Designing a minibinder against a Paracoccus META domain protein

The target is a META domain-containing protein from Paracoccus, possibly just one domain of it: MIRPAAIAATALLGLAACEPAATANATVEGNVPLESYYMVGIGQDAAPERNMAIRFTENQIIGSGPCNSFTATNAATLPAIQVSSFVPTAAPCNESALEQRFFNAMRQATSADYSGGVLLVKGPTYMQFEPGRPL

The starting design is a helical minibinder of 80 residues: GPSYSELFKLVRELVKALNKGDEEKVEEISAEIAKKFGPIIFSSERMNELIKDFLEGMGVEDPEELMRYLKELKKRYENQ

In silico complex, binder last:
Amino acid sequence: MIRPAAIAATALLGLAACEPAATANATVEGNVPLESYYMVGIGQDAAPERNMAIRFTENQIIGSGPCNSFTATNAATLPAIQVSSFVPTAAPCNESALEQRFFNAMRQATSADYSGGVLLVKGPTYMQFEPGRPL
Amino acid sequence: GPSYSELFKLVRELVKALNKGDEEKVEEISAEIAKKFGPIIFSSERMNELIKDFLEGMGVEDPEELMRYLKELKKRYENQ
């Protein structure tokens, strides 16, 4: 008939609400979570295959398509985007038109706008993303 | 509940229908947006502005007119 664990657990629950792993991985810059996003649309076209994605770090945008990937340097501070370096891979790609549009749109991106689980990457071509990993 | 990703998917389809002049499809998609997402769009200034920016980015001539139309449809479904 001992209940000392309830008191100790209560104190630790306060600290556990700030779970270090979630806090360490849940970085936000300019209201944009620094996590992975998969594309659901580009311009007026759907991207239904969940095979084009980006991830933000403090100063980089790392992207992947069905064939190739890229690393871009963002010279601005989120939510502003100014791509100063764009380094793609060059794998052969049979269905490359949408990936090329994606990469070109990312080169020209000017801002990110995140609200309600939707990321809108703005520029001459608008792209829509959702949080999550590509397939 | 309905997701914001579904909302933006429907907005893309609405713009495609507008560009094709497919009035029946425009009415169908607009009704679905207003019914499913009307409260979300029009109770949040941030979401309202994000949709207008999205419409502008897709080349819609008058995003405000389209938003007014959706708002009137929303009122219709709230009264039903």
């Amino acid at each position: 008939m001992i209940r000392p664990a309830a008191i100790a657990a209560t104190a630790l629950l306060g600290l556990a609400a700030c779970e270090p792993a979630a806090t360490a991985n849940a970085t936000v810059e300019g209201n944009v979570p620094l996590e992975s996003y998969y594309m659901v649309g580009i311009g007026q076209d759907a991207a239904p295959e969940r095979n084009m994605a980006i991830r933000f770090t403090e100063n980089q945008i790392i992207g992947s398509g069905p064939c190739n990937s890229f690393t871009a340097t963002n010279a601005a501070t989120l939510p502003a985007i100014q791509v100063s370096s764009f380094v793609p891979t060059a794998a052969p790609c049979n269905e490359s038109a949408l990936e090329q549009r994606f990469f070109n749109a990312m080169r020209q991106a000017t801002s990110a706008d995140y609200s309600g689980g939707v990321l809108l990457v703005k520029g001459p071509t608008y792209m829509q993303f959702e949080p999550g990993r590509p397939l | 509940g309905p997701s914001y990703s579904e909302l933006f998917k429907l907005v893309r389809e609405l713009v495609k229908a507008l560009n094709k002049g497919d009035e029946e499809k425009v009415e169908e998609i607009s009704a679905e947006i207003a019914k499913k997402f009307g409260p979300i769009i029009f109770s949040s200034e941030r979401m309202n502005e994000l949709i207008k920016d999205f419409l502008e980015g897709m080349g819609v001539e008058d995003p405000e007119e389209l938003m007014r139309y959706l708002k009137e449809l929303k009122k219709r479904y709230e009264n039903q």

The site on the target is built largely from strands, which supply V40, G41, D113, Y114, S115, V118, L120, K122, Q128 and E130. Loops add G43, Q44, D45, A46, G116 and Y126. The binder meets this surface with its first and third helices. All structures here are computed, and the effect of each swap is inferred from how a prediction rates the interface, so nothing is measured. Each variant is made from the best design so far, the incumbent, and compared with it.

With L50->R, the predicted affinity of the binder for the target rises sharply. The leucine, in helix 3, packs against target D113 and L120. Arginine forms a salt bridge with D113, rests against S115 and hydrogen-bonds to the backbone of D113, S115 and V118. Its guanidinium group is both a positive charge and a spread of hydrogen-bond donors, which probably suits an acid surrounded by accessible backbone. Nearby, binder R46 also pairs with target D113, and binder D53 no longer sits unfavorably close to that acid. This variant becomes the incumbent.

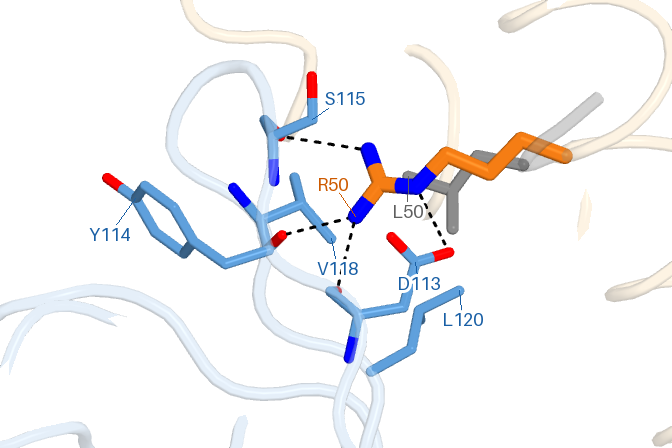
L50->R beside target D113, S115 and V118, with the old side chain in gray, the new one in orange and target residues in blue. The close-ups each come from a single predicted structure, whose polar contacts are dashed; the text counts only contacts that most of the models share.

The predicted affinity conferred by F8->V/R12->Y/D53->T trails far behind that of the incumbent. In helix 1 of the incumbent, F8 covers target V118 and L120, while R12 lies along target G41, G43 and Q44 and hydrogen-bonds to Q128 and the V40 backbone. In helix 3, D53 pairs with target K122 and hydrogen-bonds to Y126. The variant shrinks a hydrophobic side chain and removes both charges, and it has no reliable pose, so we cannot tell which loss matters.

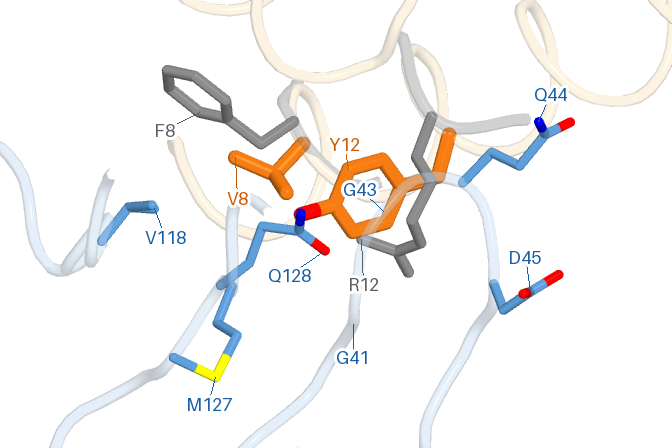
R12->Y and F8->V, laid onto the earlier design's pose, near target G43, Q44, V118 and Q128.

R12->A/R46->N/F54->H is worth a look, because it severely impairs predicted binding. Alanine cannot make the hydrogen bonds of binder R12, and asparagine lacks the charge with which binder R46 pairs with target D113. Histidine is smaller and more polar than binder F54, which rests on target L120, Y126 and Q128. The prediction finds no convincing placement, and any of these swaps could be responsible.

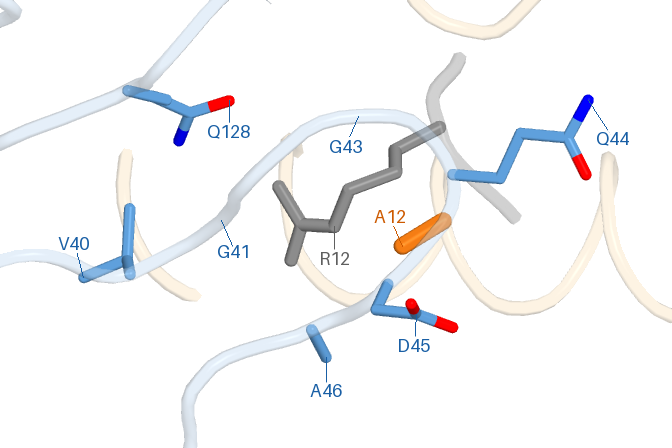
R12->A with target V40, G41, G43, Q44 and Q128.

M58->L seems to enhance affinity in the prediction. The methionine in helix 3 touches target G43 and Q44, whereas leucine touches only G43, and binder F54 also loses contact with target Q128. The contacts therefore do not explain the gain. One possibility is that leucine, still hydrophobic but less flexible and comfortable in a helix, sits more steadily against the glycine. We carry L58 forward together with R50.

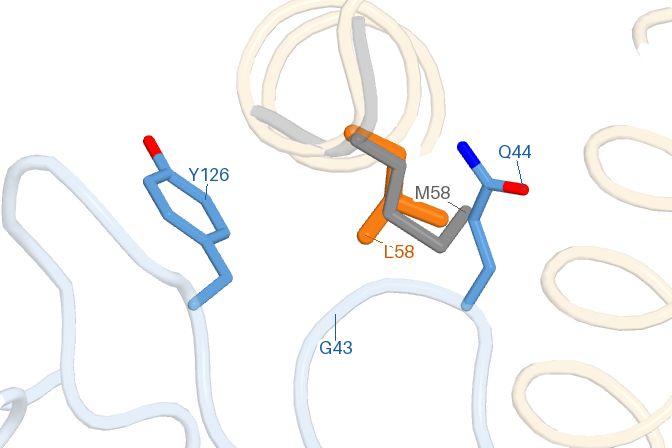
M58->L with target G43, Q44 and Y126.

With F54->Y, predicted affinity stays about where it was. Both rings pack against target L120 and Y126, and the added hydroxyl finds no hydrogen-bond partner on the target. The backbone of binder L58 gains a hydrogen bond to target Q44, without evident benefit. The ring appears to do the work at position 54, and the incumbent keeps its phenylalanine.

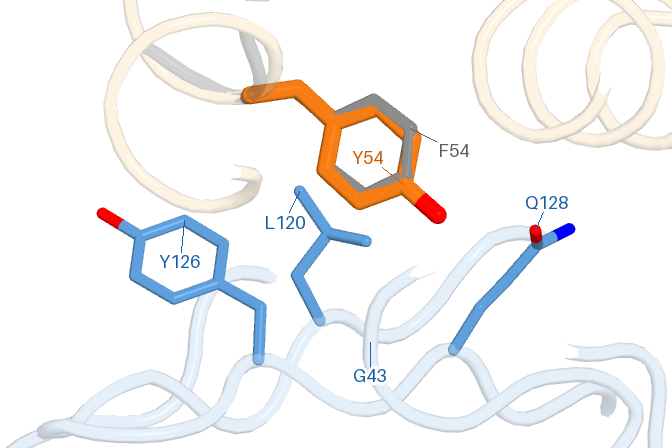
F54->Y with target L120, Y126 and Q128.

The computed affinity of Y4->H/F8->H/L58->V falls well short of the incumbent's. In helix 1, H4 still touches target G116 and adds a hydrogen bond to its backbone, while H8 keeps target V118 but loses L120. Binder V58 stays on target G43 and makes a backbone hydrogen bond to Q44. Elsewhere, binder R50 loses its bond to the target S115 backbone, and binder F54 leaves target Y126. A polar ring over the hydrophobic V118 and L120 is a plausible cause, though it is not tested alone. Notice that new hydrogen bonds do not guarantee a better design.

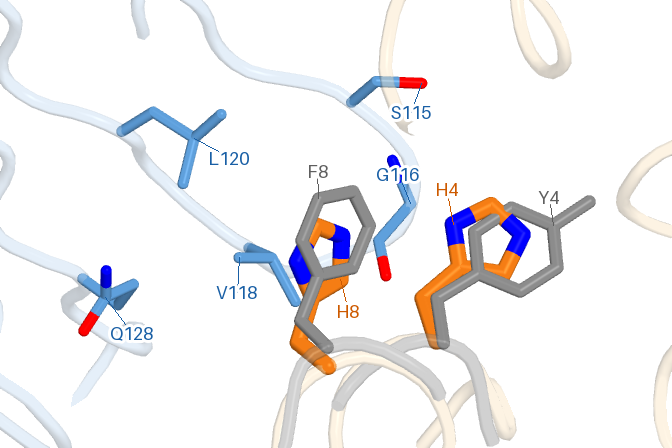
F8->H and Y4->H with target G116, V118 and L120.

S5->K/V15->H/K16->R deserves attention, because it greatly weakens predicted binding. All these positions lie in helix 1. In the incumbent, S5 hydrogen-bonds to target E130, V15 touches target Q44, and K16 forms a salt bridge with target D45. On charge alone, lysine near E130 and arginine near D45 look reasonable. Each new side chain is bulkier, however, and crowding might outweigh the attraction. With no trustworthy pose to inspect, that remains a guess.

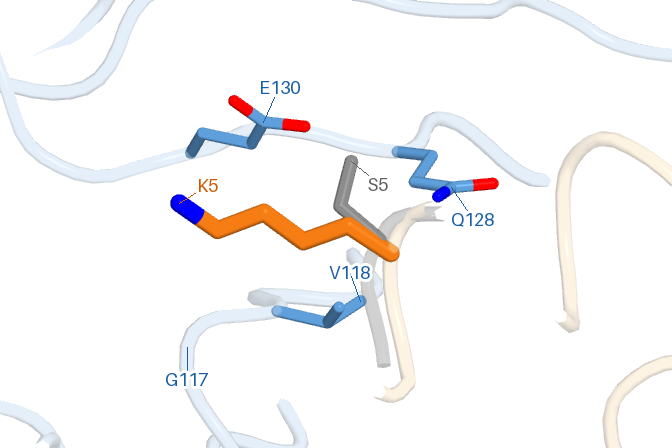
S5->K with target V118, Q128 and E130.

K9->R/R50->H/D53->L seems to diminish predicted affinity drastically. Binder K9 only grazes target Q128, so it has little contact to lose. Histidine at binder position 50 is shorter than arginine and mostly uncharged, a poor substitute beside target D113, and leucine at 53 cannot pair with target K122. Losing these polar contacts is a likely explanation, but the pose is uncertain and the swaps cannot be separated.

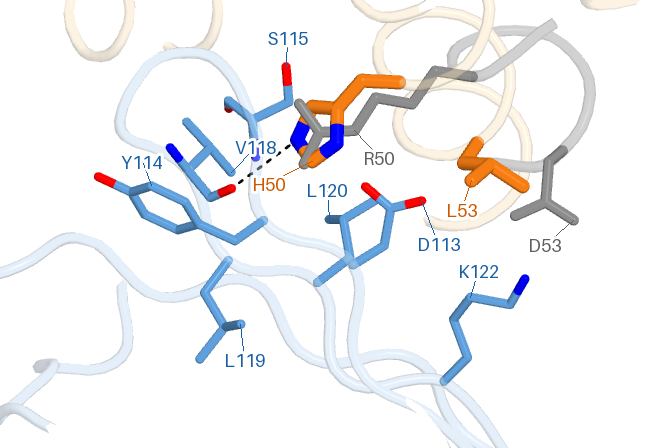
R50->H and D53->L with target D113, S115, V118 and K122.

With R50->F, predicted affinity drops steeply. The ring packs broadly, against target D113, Y114, S115, V118 and L120, but it offers neither the salt bridge nor the backbone hydrogen bonds. Binder D53 again lies close to the like charge of target D113, and binder F8 and R12 lose some packing. This single swap suggests that covering the patch is no replacement for satisfying its polar groups.

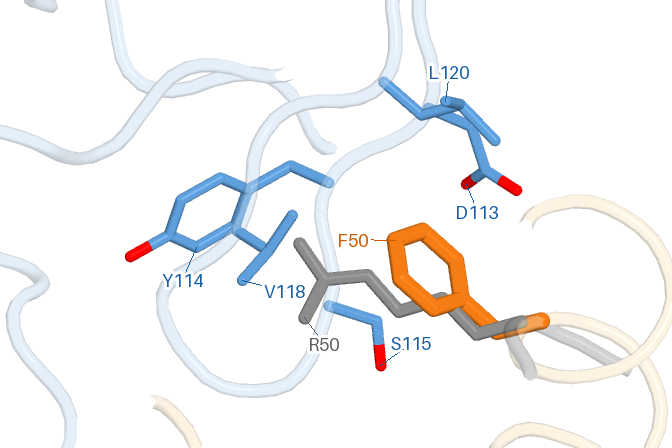
R50->F, with the old binder laid onto the new pose, beside target D113, Y114, S115, V118 and L120.

The predicted affinity conferred by Y4->Q/I40->M/N48->I exceeds that of the incumbent. Glutamine at binder position 4 touches target G116, just as tyrosine does. Binder positions 40, in helix 2, and 48, in helix 3, make no consistent target contact before or after. Other contacts shift: binder R12 gains packing with target D45, binder K16 takes over from V15 against target Q44, and binder F54 trades target Y126 for Q128. The swaps may alter how the helices sit, but the contacts give no clear reason, and no one swap earns the credit. All three join the incumbent.

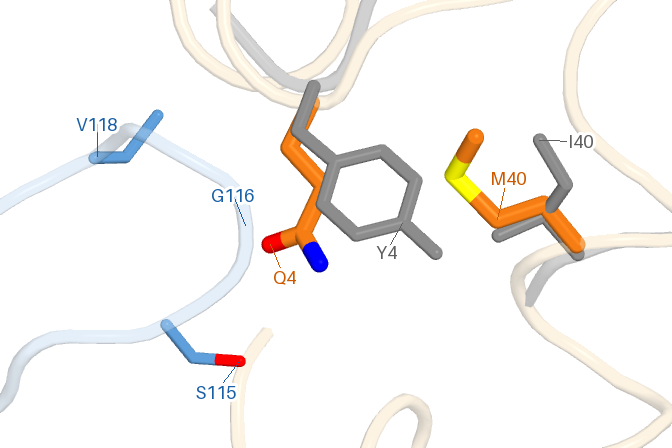
Y4->Q and I40->M, with target S115, G116 and V118 drawn.

R50->L is instructive, because it strongly impairs predicted binding. Restored to the current design, the original leucine only brushes target D113, S115 and L120, and the salt bridge and backbone hydrogen bonds at this position disappear. Aliphatic and aromatic replacements have now both fared badly on their own, which supports the inference that the charge and donors of arginine are what count.

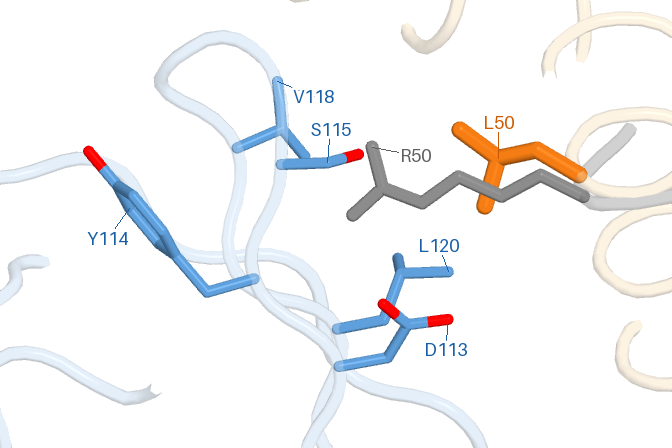
R50->L with target D113, S115, V118 and L120.

K16->L seems to leave predicted affinity essentially intact. Binder K16 packs on target Q44 and pairs with D45, whereas leucine hardly reaches Q44 and cannot form the salt bridge. That bridge apparently contributes little, perhaps because water competes for both charges. With nothing gained, K16 stays.

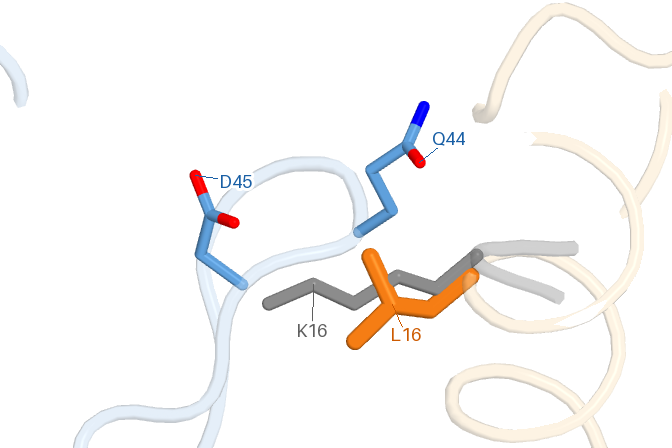
K16->L with target Q44 and D45.

With R12->Q, the modelled affinity holds roughly level. Binder R12 hydrogen-bonds to target Q128 and the V40 backbone. The shorter glutamine gives these up, but bonds to the backbone of target G43 and D45 and still packs on Q44. The new bonds plausibly compensate for the old. Position 12 therefore does not need a positive charge, and the earlier setbacks involving it cannot be blamed simply on losing one. The incumbent retains R12.

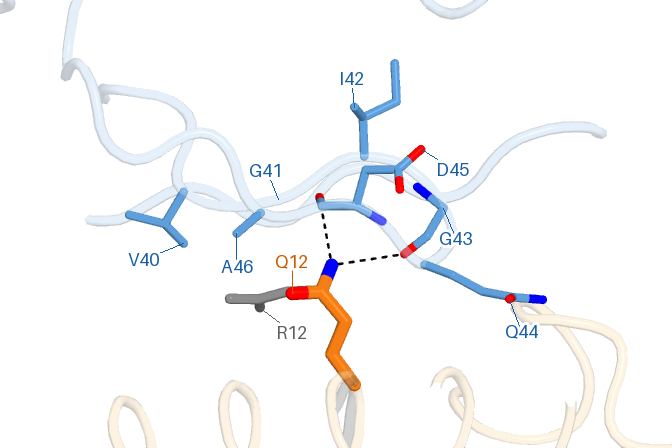
R12->Q with target V40, G43, Q44 and D45.

The predicted affinity conferred by D53->E about equals that of the incumbent. Glutamate keeps the salt bridge with target K122, but loses aspartate's contacts with Y126 and comes near the like charge of D113. Binder F54 meanwhile regains packing on target Y126. Either acid appears adequate, and the hydrogen bond to Y126 looks dispensable. D53 remains.

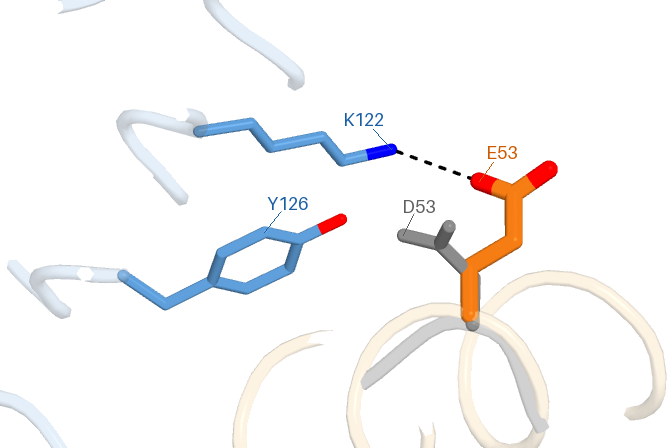
D53->E with target K122 and Y126.

R12->K/V15->K/N19->S merits a look, because it lowers predicted binding by a wide margin. Binder K12 keeps the hydrogen bond to target Q128 and packing on Q44, but has no bond to the target backbone, which arginine and glutamine both provide. Binder K15 packs on target Q44, while S19 seems too short to keep asparagine's hydrogen bond to it. Binder K16 also loses its salt bridge, and D53 leaves target Y126. A looser hold on the Q44 loop may explain the decline, although no swap is isolated.

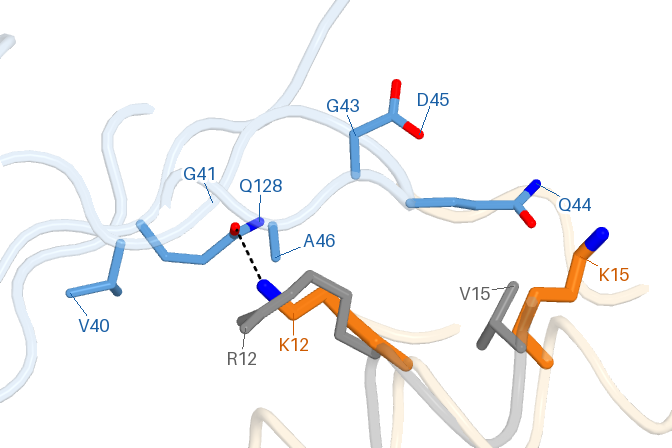
R12->K and V15->K with target V40, Q44, D45 and Q128.

L58->N seems to diminish affinity greatly in the prediction. Binder L58 lies against target G43, but asparagine makes no lasting contact, and the binder adopts a different pose altogether. Asparagine is polar and less favorable in helices than leucine or methionine, so it may disturb either the contact or the helix that presents it. The incumbent is unchanged.

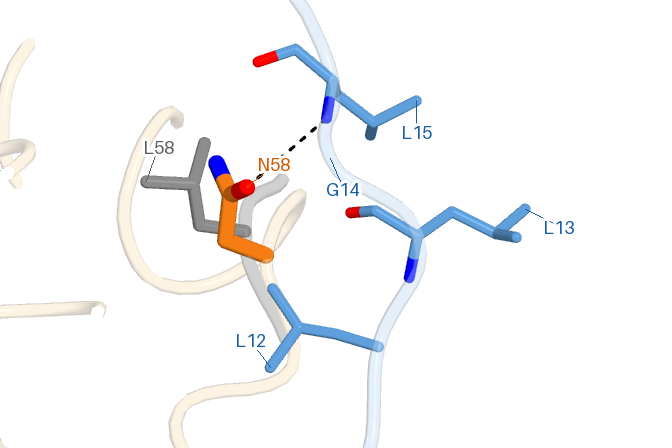
L58->N, with the old binder laid onto the new pose, and target L12, L13, G14 and L15 drawn.

The best design overall carries Y4->Q/I40->M/N48->I/L50->R/M58->L. Its modelled interface is confident, and it is predicted to bind far better than the starting design.

Its sequence is: GPSQSELFKLVRELVKALNKGDEEKVEEISAEIAKKFGPMIFSSERMIERIKDFLEGLGVEDPEELMRYLKELKKRYENQ

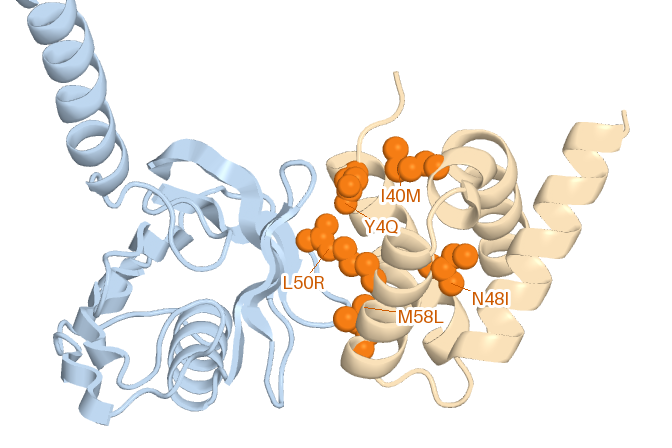
The whole final complex, with the target in pale blue, the binder in pale orange and the side chains that differ from the start as orange spheres.

What does this target want? Above all, the predictions favor arginine at binder position 50, pairing with target D113 and hydrogen-bonding to the backbone around it. They also favor leucine at 58, against target G43. Either phenylalanine or tyrosine serves at 54, over target L120, and either acid at 53, opposite target K122. Position 12 accepts arginine or glutamine, both of which reach the target backbone in or near the Q44 loop, while the charge at 16 appears optional.

The case for keeping binder F8 over target V118 and L120, S5 at target E130 and N19 at target Q44 is weaker, because these change only alongside other swaps. Likewise, Q4, M40 and I48 are favored only as a group. The clearest things to avoid are leucine or phenylalanine at 50 and asparagine at 58. Replacing several contacting residues at once is also consistently disfavored in these predictions.